Client: My target is elongation factor P from a Candidatus Saccharibacteria bacterium: MYNPTDLRKDTLIDLDGKPYKVIEYAQKQMGRGGSIVNTKLKNMINGSVVDKTFRNDARISPADISRQKVQYLYSSGDTLSLMDTESYETIDLPLSTDENIPKYILEGGEIDALMFDDKIIGFEWPKNVFLKVTQAPGGDKGNSTSSSTKEVELETGIKVQAPQFIKVGDSLKVDTRTGAYLERAK

My starting design is a 70-residue minibinder: MSIEELLKRLKSMGGNKEAKRFLRIFQLLFRLFQKKMKKKGDSKEKREIFEKRMKKILEKMLERAEKEAQ

Where do they meet?

Consultant: Binder helices 2 and 3 lie across target strands and loops. The target offers L73, Y74, M83 and Y88 for packing, along with acidic E86, E89, D92, E107 and E110. Every residue we discuss numbered above 70 is the target's, and the rest are the binder's. All structures and binding outcomes here are computed, not measured.

Client: The starting design is our first reference. In helix 2, F22 rests on Y74, and K36 bonds to E86 and the T85 backbone; in helix 3, I57 touches M83 and T90. Do F22→Y, K36→E and I57→S push affinity up or down?

Consultant: Down, by prediction, with no reliable bound arrangement. E36 may repel E86, and serine probably sacrifices nonpolar packing, but their effects can't be separated.

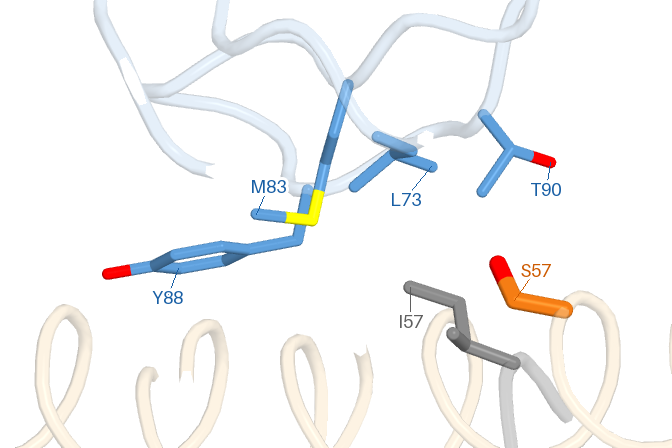
I57→S near target M83 and T90, with the old side chain gray, the new one orange and target residues blue. The close-ups each come from a single predicted structure, whose polar contacts are dashed; some don't hold up in repeat predictions, and the text doesn't count them.

Client: In helix 2, R21 pairs with E107 and bonds to the S75 backbone, L28 touches G108, and F33 meets Y88. Suppose someone swaps in R21→N, L28→Y and F33→Y. Is that an upgrade?

Consultant: No, a large predicted downgrade, and the binder's placement is uncertain. Short, neutral asparagine cannot reproduce arginine's salt bridge, which may be part of the cost.

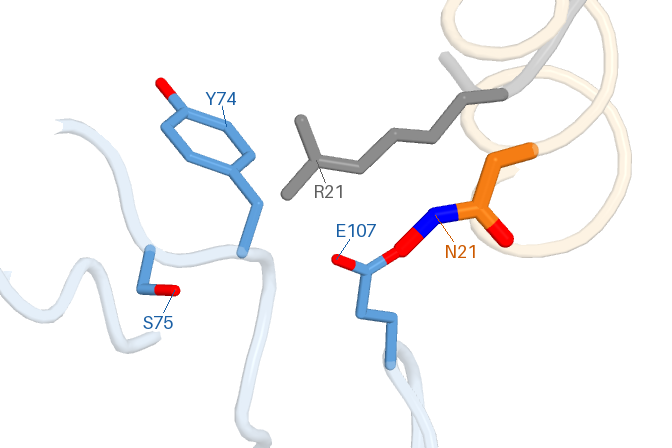
R21→N beside target Y74, S75 and E107.

Client: L28 sits on G108, L29 on L73, and K60 in helix 3 pairs with D92. Is the variant with L28→E, L29→A and K60→D an improvement over the reference?

Consultant: No, it's predicted to be on par, so the reference stays. E28 still touches G108, A29 grazes Q71, D60 has no steady partner, and L32 picks up E110. The D92 salt bridge looks dispensable.

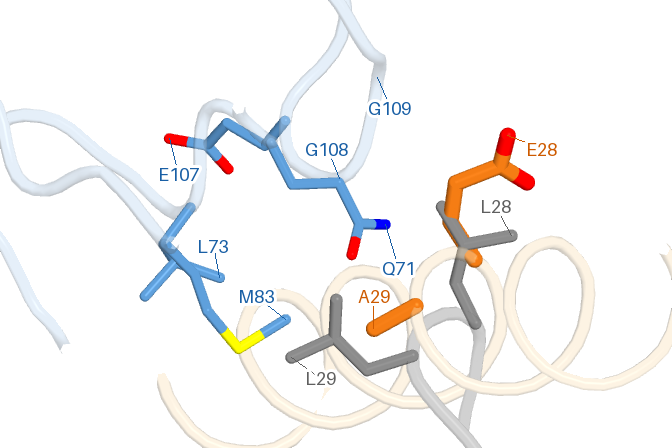
L28→E and L29→A near target Q71, L73 and G108.

Client: Take L29→W, K40→H and F50→W. L29 touches L73, K40 in helix 2 pairs with E86, and F50 in helix 3 meets Y88. Pick the word for binding: stronger or weaker?

Consultant: Much weaker in the prediction, with no trustworthy docking. Two bulky tryptophans may crowd the interface.

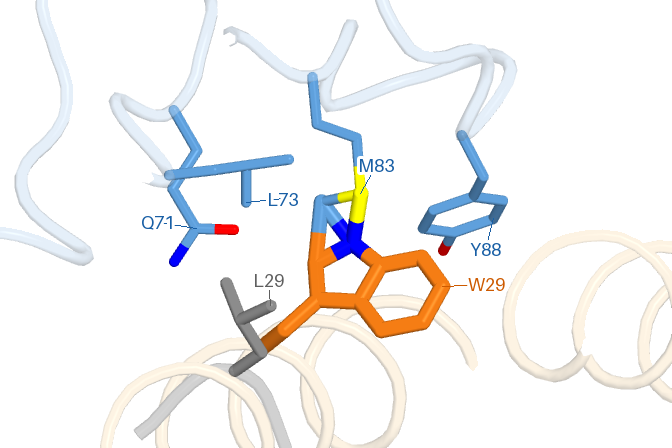
L29→W among target Q71, L73, M83 and Y88.

Client: I25 in helix 2 touches L73, Y74 and E107. F50 and R53 lie against Y88, and R53 pairs with E89. Would I25→Q, F50→Y and R53→K be worth keeping?

Consultant: No, predicted binding declines. Added polar groups may suit this packing surface poorly, but there is no dependable structure to show the cause.

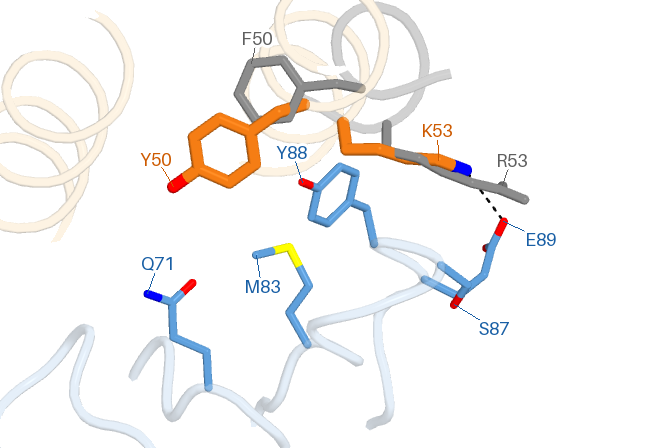
R53→K and F50→Y near target S87, Y88 and E89.

Client: Along helix 2, R24 grazes E107, I25 covers L73, Y74 and E107, and L28 meets G108. Which way do R24→A, I25→P and L28→F move affinity?

Consultant: Down, as modelled, with no settled placement. Proline lacks the backbone hydrogen that helical bonding needs, so it may distort helix 2.

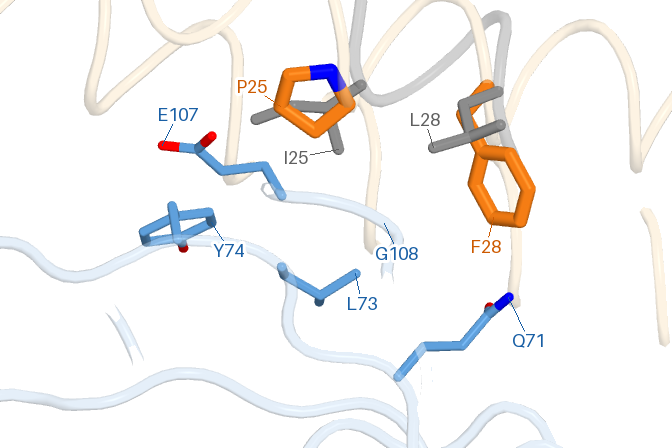
I25→P and L28→F near target L73, Y74 and G108.

Client: In helix 3, M54 contacts M83 and Y88, and M61 contacts Y74. Would M54→L with M61→H be an upgrade?

Consultant: No, a steep computed downgrade, leaving the pose unresolved. Flexible methionine may fit where branched leucine or polar histidine cannot, though either replacement could be responsible.

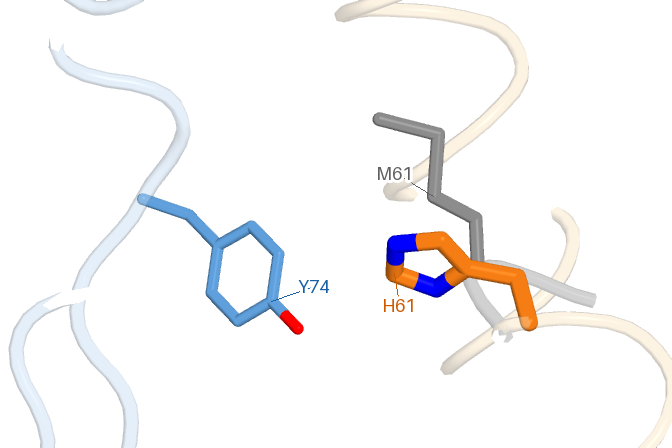
M61→H beside target Y74.

Client: L28 touches G108, loop residue D42 has no steady partner, and I57 rests on M83 and T90. Do L28→I, D42→F and I57→L improve on the reference?

Consultant: Yes, a predicted improvement, and this variant becomes the reference. I28 keeps G108, F42 makes no lasting contact, and L57 shifts to L73. L29 gains M83, while R53 loses its E89 salt bridge. A better fit over nonpolar L73 and M83 is plausible, but no single replacement earns the credit.

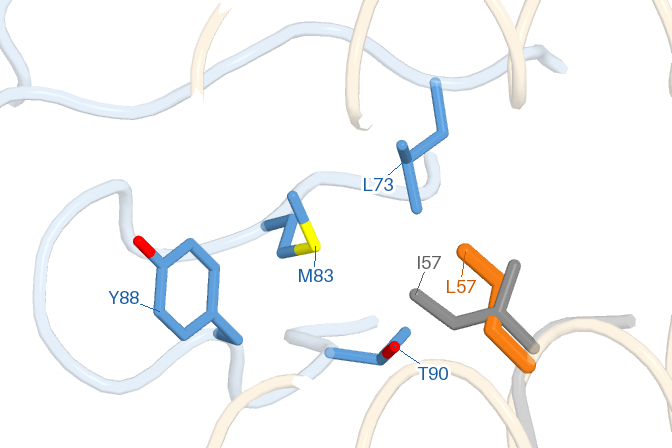
I57→L among target L73, M83, Y88 and T90.

Client: Here I25 still touches L73, Y74 and E107, while M61 only brushes Y74. With I25→P and M61→S, is binding stronger or weaker?

Consultant: Weaker, by prediction. P25 retains only Y74, and S61 has no stable contact. I28 gains Q71, L73 and E107, but R21 loses E107 and F22 loses Y74, suggesting that helix 2 shifts unfavorably.

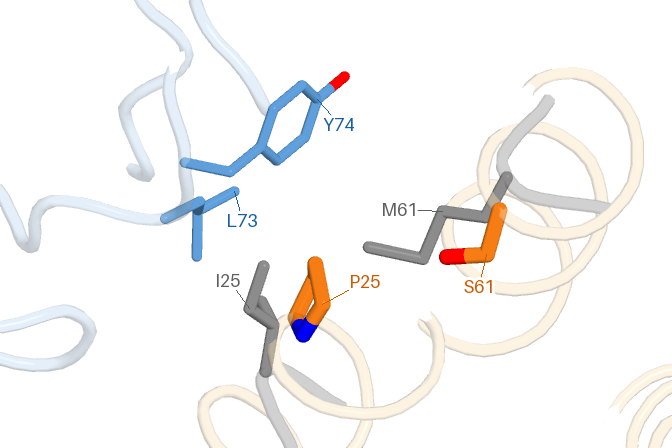
I25→P and M61→S near target L73 and Y74, with the old binder overlaid on the new pose.

Client: F22 lies against Y74, F33 against Y88, and K36 bonds to T85 and E86. If F22→Q, F33→I and K36→R are adopted, are they worth keeping?

Consultant: No, expected binding declines sharply, and no convincing complex emerges. Removing two aromatic rings from the target's tyrosines is a likely cause.

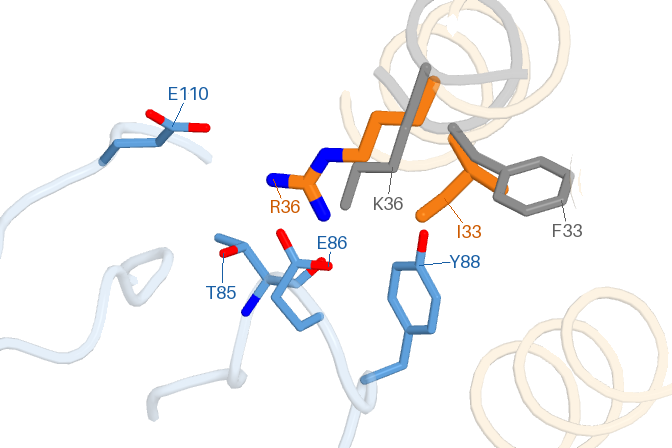
K36→R and F33→I near target T85, E86 and Y88, with the variant overlaid on the earlier pose.

Client: K36 holds T85 and E86, K60 pairs with D92, and R64 in helix 3 touches Y74 and bonds to S76. Do K36→R, K60→H and R64→L send affinity up or down?

Consultant: Neither direction, the prediction suggests, so the reference stays. R36 keeps T85 and pairs with E110, H60 skims Y74, L64 rests on Y74, and L29 loses Q71. Arginine seems tolerated at 36, which points to F22→Q or F33→I in the previous variant.

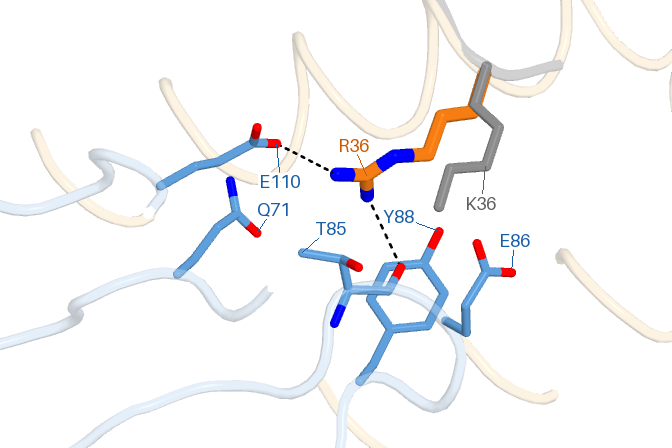
K36→R near target T85, E86 and E110.

Client: R21 engages S75 and E107, M54 touches M83, and K60 pairs with D92. Suppose we swap in R21→Y, M54→I and K60→M. An upgrade?

Consultant: No, a major predicted downgrade, without a reliable pose. Since other variants tolerate losing K60, I suspect the missing charge at 21 or the branched side chain at 54.

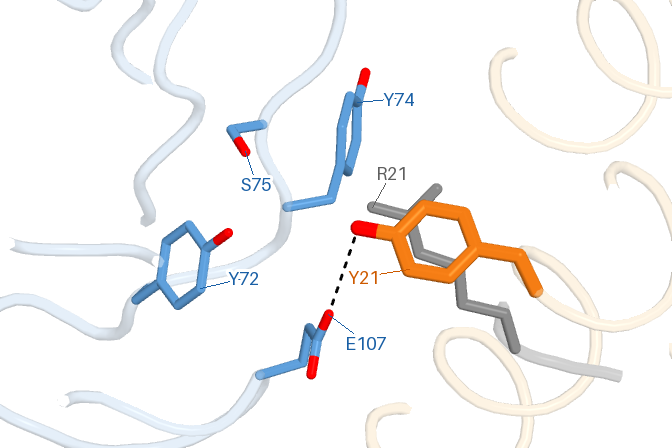
R21→Y beside target Y74, S75 and E107.

Client: L29 contacts Q71, L73 and M83, while R64 meets Y74 and S76. Is the variant with L29→V and R64→M an improvement?

Consultant: Yes, a large predicted improvement, making it the reference. V29 touches just M83, and M64 keeps Y74 without the S76 bond. L32 gains Q71 and M54 loses M83. An uncharged neighbor may suit Y74, but the contacts don't explain so big a gain.

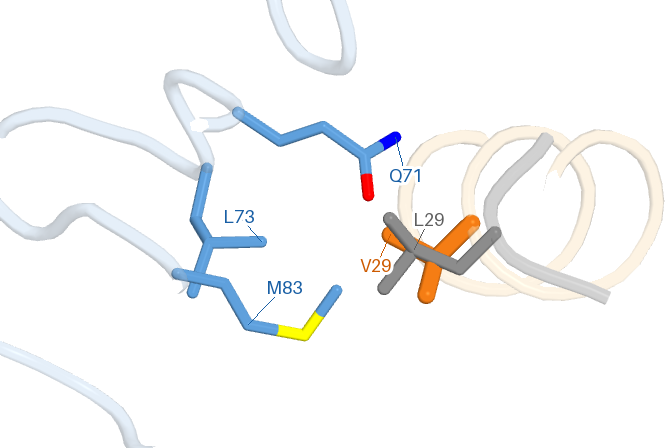
L29→V near target Q71, L73 and M83.

Client: F22 rests on Y74, and I25 on L73, Y74 and E107. Stronger or weaker with F22→H and I25→T?

Consultant: Far weaker, as computed. H22 still meets Y74, but T25 keeps only L73 and E107. R21 loses its S75 bond, and M54 replaces V29 against M83. Two more polar residues may cover Y74 poorly.

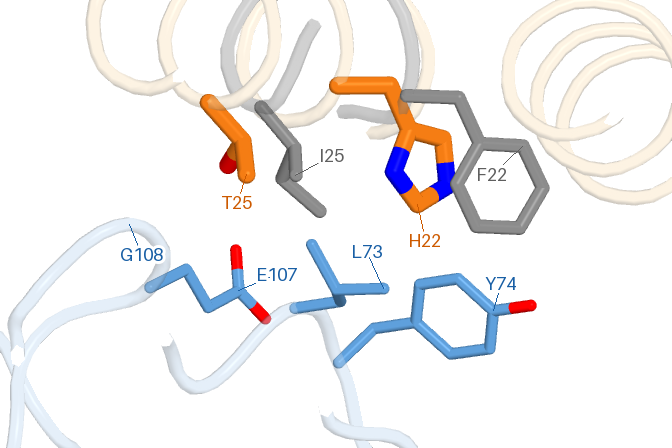
I25→T and F22→H near target L73, Y74 and E107.

Client: I25 has those same three partners, K46 in helix 3 has no steady one, and F50 touches Y88. Would I25→T, K46→R and F50→V be worth keeping?

Consultant: Not especially; predicted binding barely changes, and the reference stands. T25 again loses Y74, R46 bonds to the E86 backbone, and V50 keeps Y88. The R21 bond to S75 and the L32 contact with Q71 disappear, perhaps offset by F42 reaching Y88, R53 reaching S87 and M54 regaining M83.

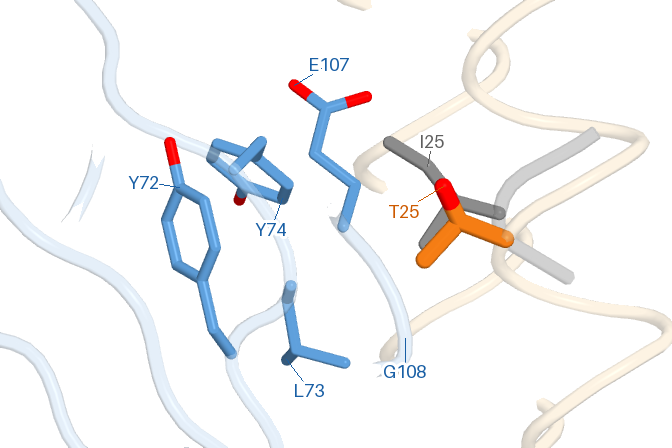
I25→T near target L73, Y74 and E107.

Client: Now combine F22→H and I25→T, both at residues touching Y74, with K46→R at the unpartnered lysine. Does affinity go up or down?

Consultant: Far down, in the prediction. H22 keeps Y74, T25 keeps L73 and E107, and R46 merely brushes E86 and Y88. R21 loses S75, but that also happens in the previous, neutral variant. Both steep declines with T25 include H22, so histidine is the likely liability, at least alongside threonine.

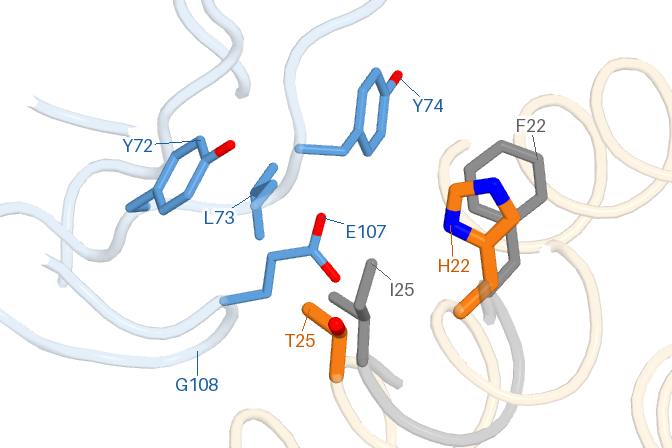
I25→T and F22→H beside target L73, Y74 and E107.

Client: Loop residue S2 has no steady contact. In helix 2, L32 touches Q71, and K36 bonds to T85 and E86. Would S2→T, L32→D and K36→F be an upgrade?

Consultant: Yes, a predicted upgrade, and all three enter the reference. T2 remains unengaged, D32 hydrogen-bonds to Q71, and F36 lies against E86 and Y88. F50 and R53 gain S87 and M54 gains Y88, while I25 loses Y74 and V29 loses M83. Fuller packing around Y88 and the new hydrogen bonds may outweigh placing D32 near like-charged E110.

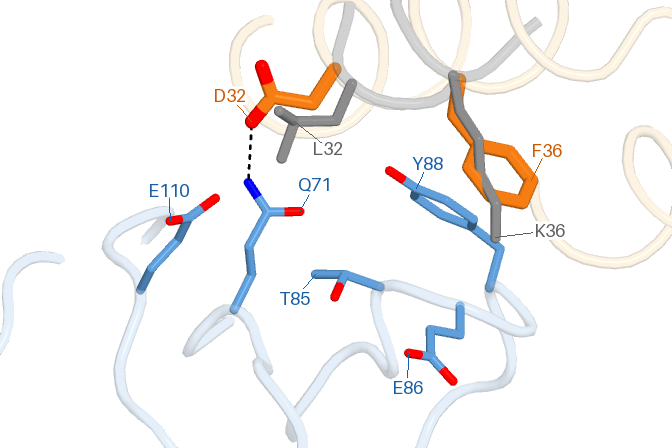
K36→F and L32→D near target Q71, E86, Y88 and E110, with the old binder overlaid on the new pose.

Client: I25 now touches L73 and E107, F36 meets E86 and Y88, and F50 meets S87 and Y88. Do I25→T, F36→K and F50→V improve on the reference?

Consultant: No, modelled binding is on par, so they aren't carried forward. T25 keeps both partners, K36 bonds to the T85 backbone, and V50 retains Y88. R24 loses a salt bridge to E107, while V29 and M54 gain M83 and F42 gains Y88. This repacking may compensate, so F36 doesn't appear essential.

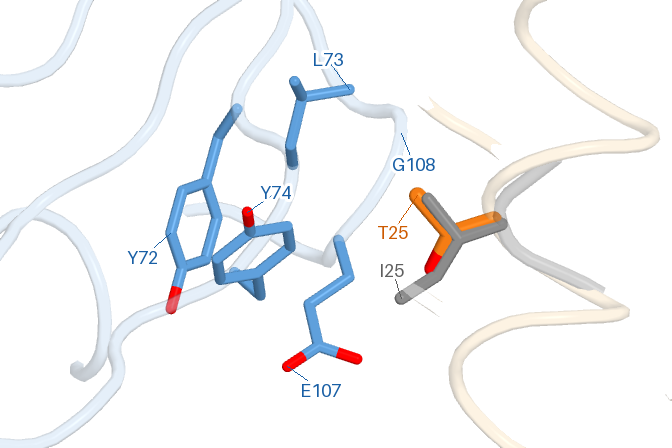
I25→T among target L73, Y74, E107 and G108.

Client: Which design comes out best overall?

Consultant: The one carrying S2→T, L28→I, L29→V, L32→D, K36→F, D42→F, I57→L and R64→M. It is predicted to bind far better than the start, with a confidently modelled interface.

Its sequence is: MTIEELLKRLKSMGGNKEAKRFLRIFQIVFRDFQKFMKKKGFSKEKREIFEKRMKKLLEKMLEMAEKEAQ

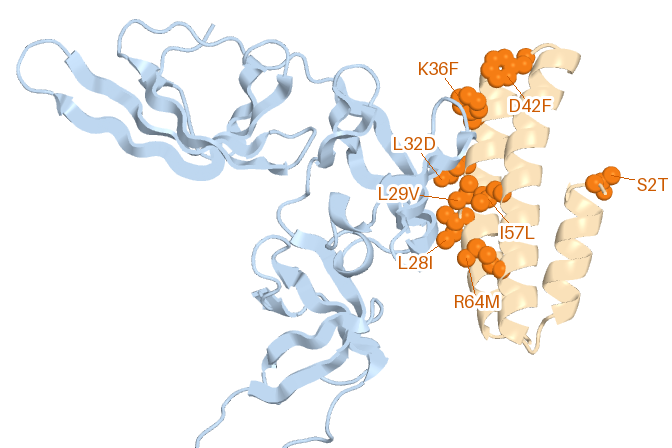
The whole final complex, with the target pale blue, the binder pale orange and side chains that differ from the start as orange spheres.

Client: So what does this target want from a binder?

Consultant: The predictions favor broad nonpolar coverage of its strands. Target Y74 takes phenylalanine at binder position 22 and methionines at 61 and 64. Target Y88 is surrounded by F33, F36, F50, R53 and M54, though 36 and 50 accept alternatives. Medium-sized aliphatic residues at 25, 28, 29 and 57 suit the surface around L73, M83 and G108, with threonine sometimes tolerated at 25.

Among polar contacts, the favored design pairs R21 and R24 with E107, R53 with E89 and the S87 backbone, and D32 with Q71. Salt bridges to E86 and D92 seem optional.

The predictions discourage proline at 25, histidine or glutamine at 22, tryptophans at 29 and 50, and replacing R21, F33 or M54. Every variant combines replacements, so these preferences for individual positions remain inferences.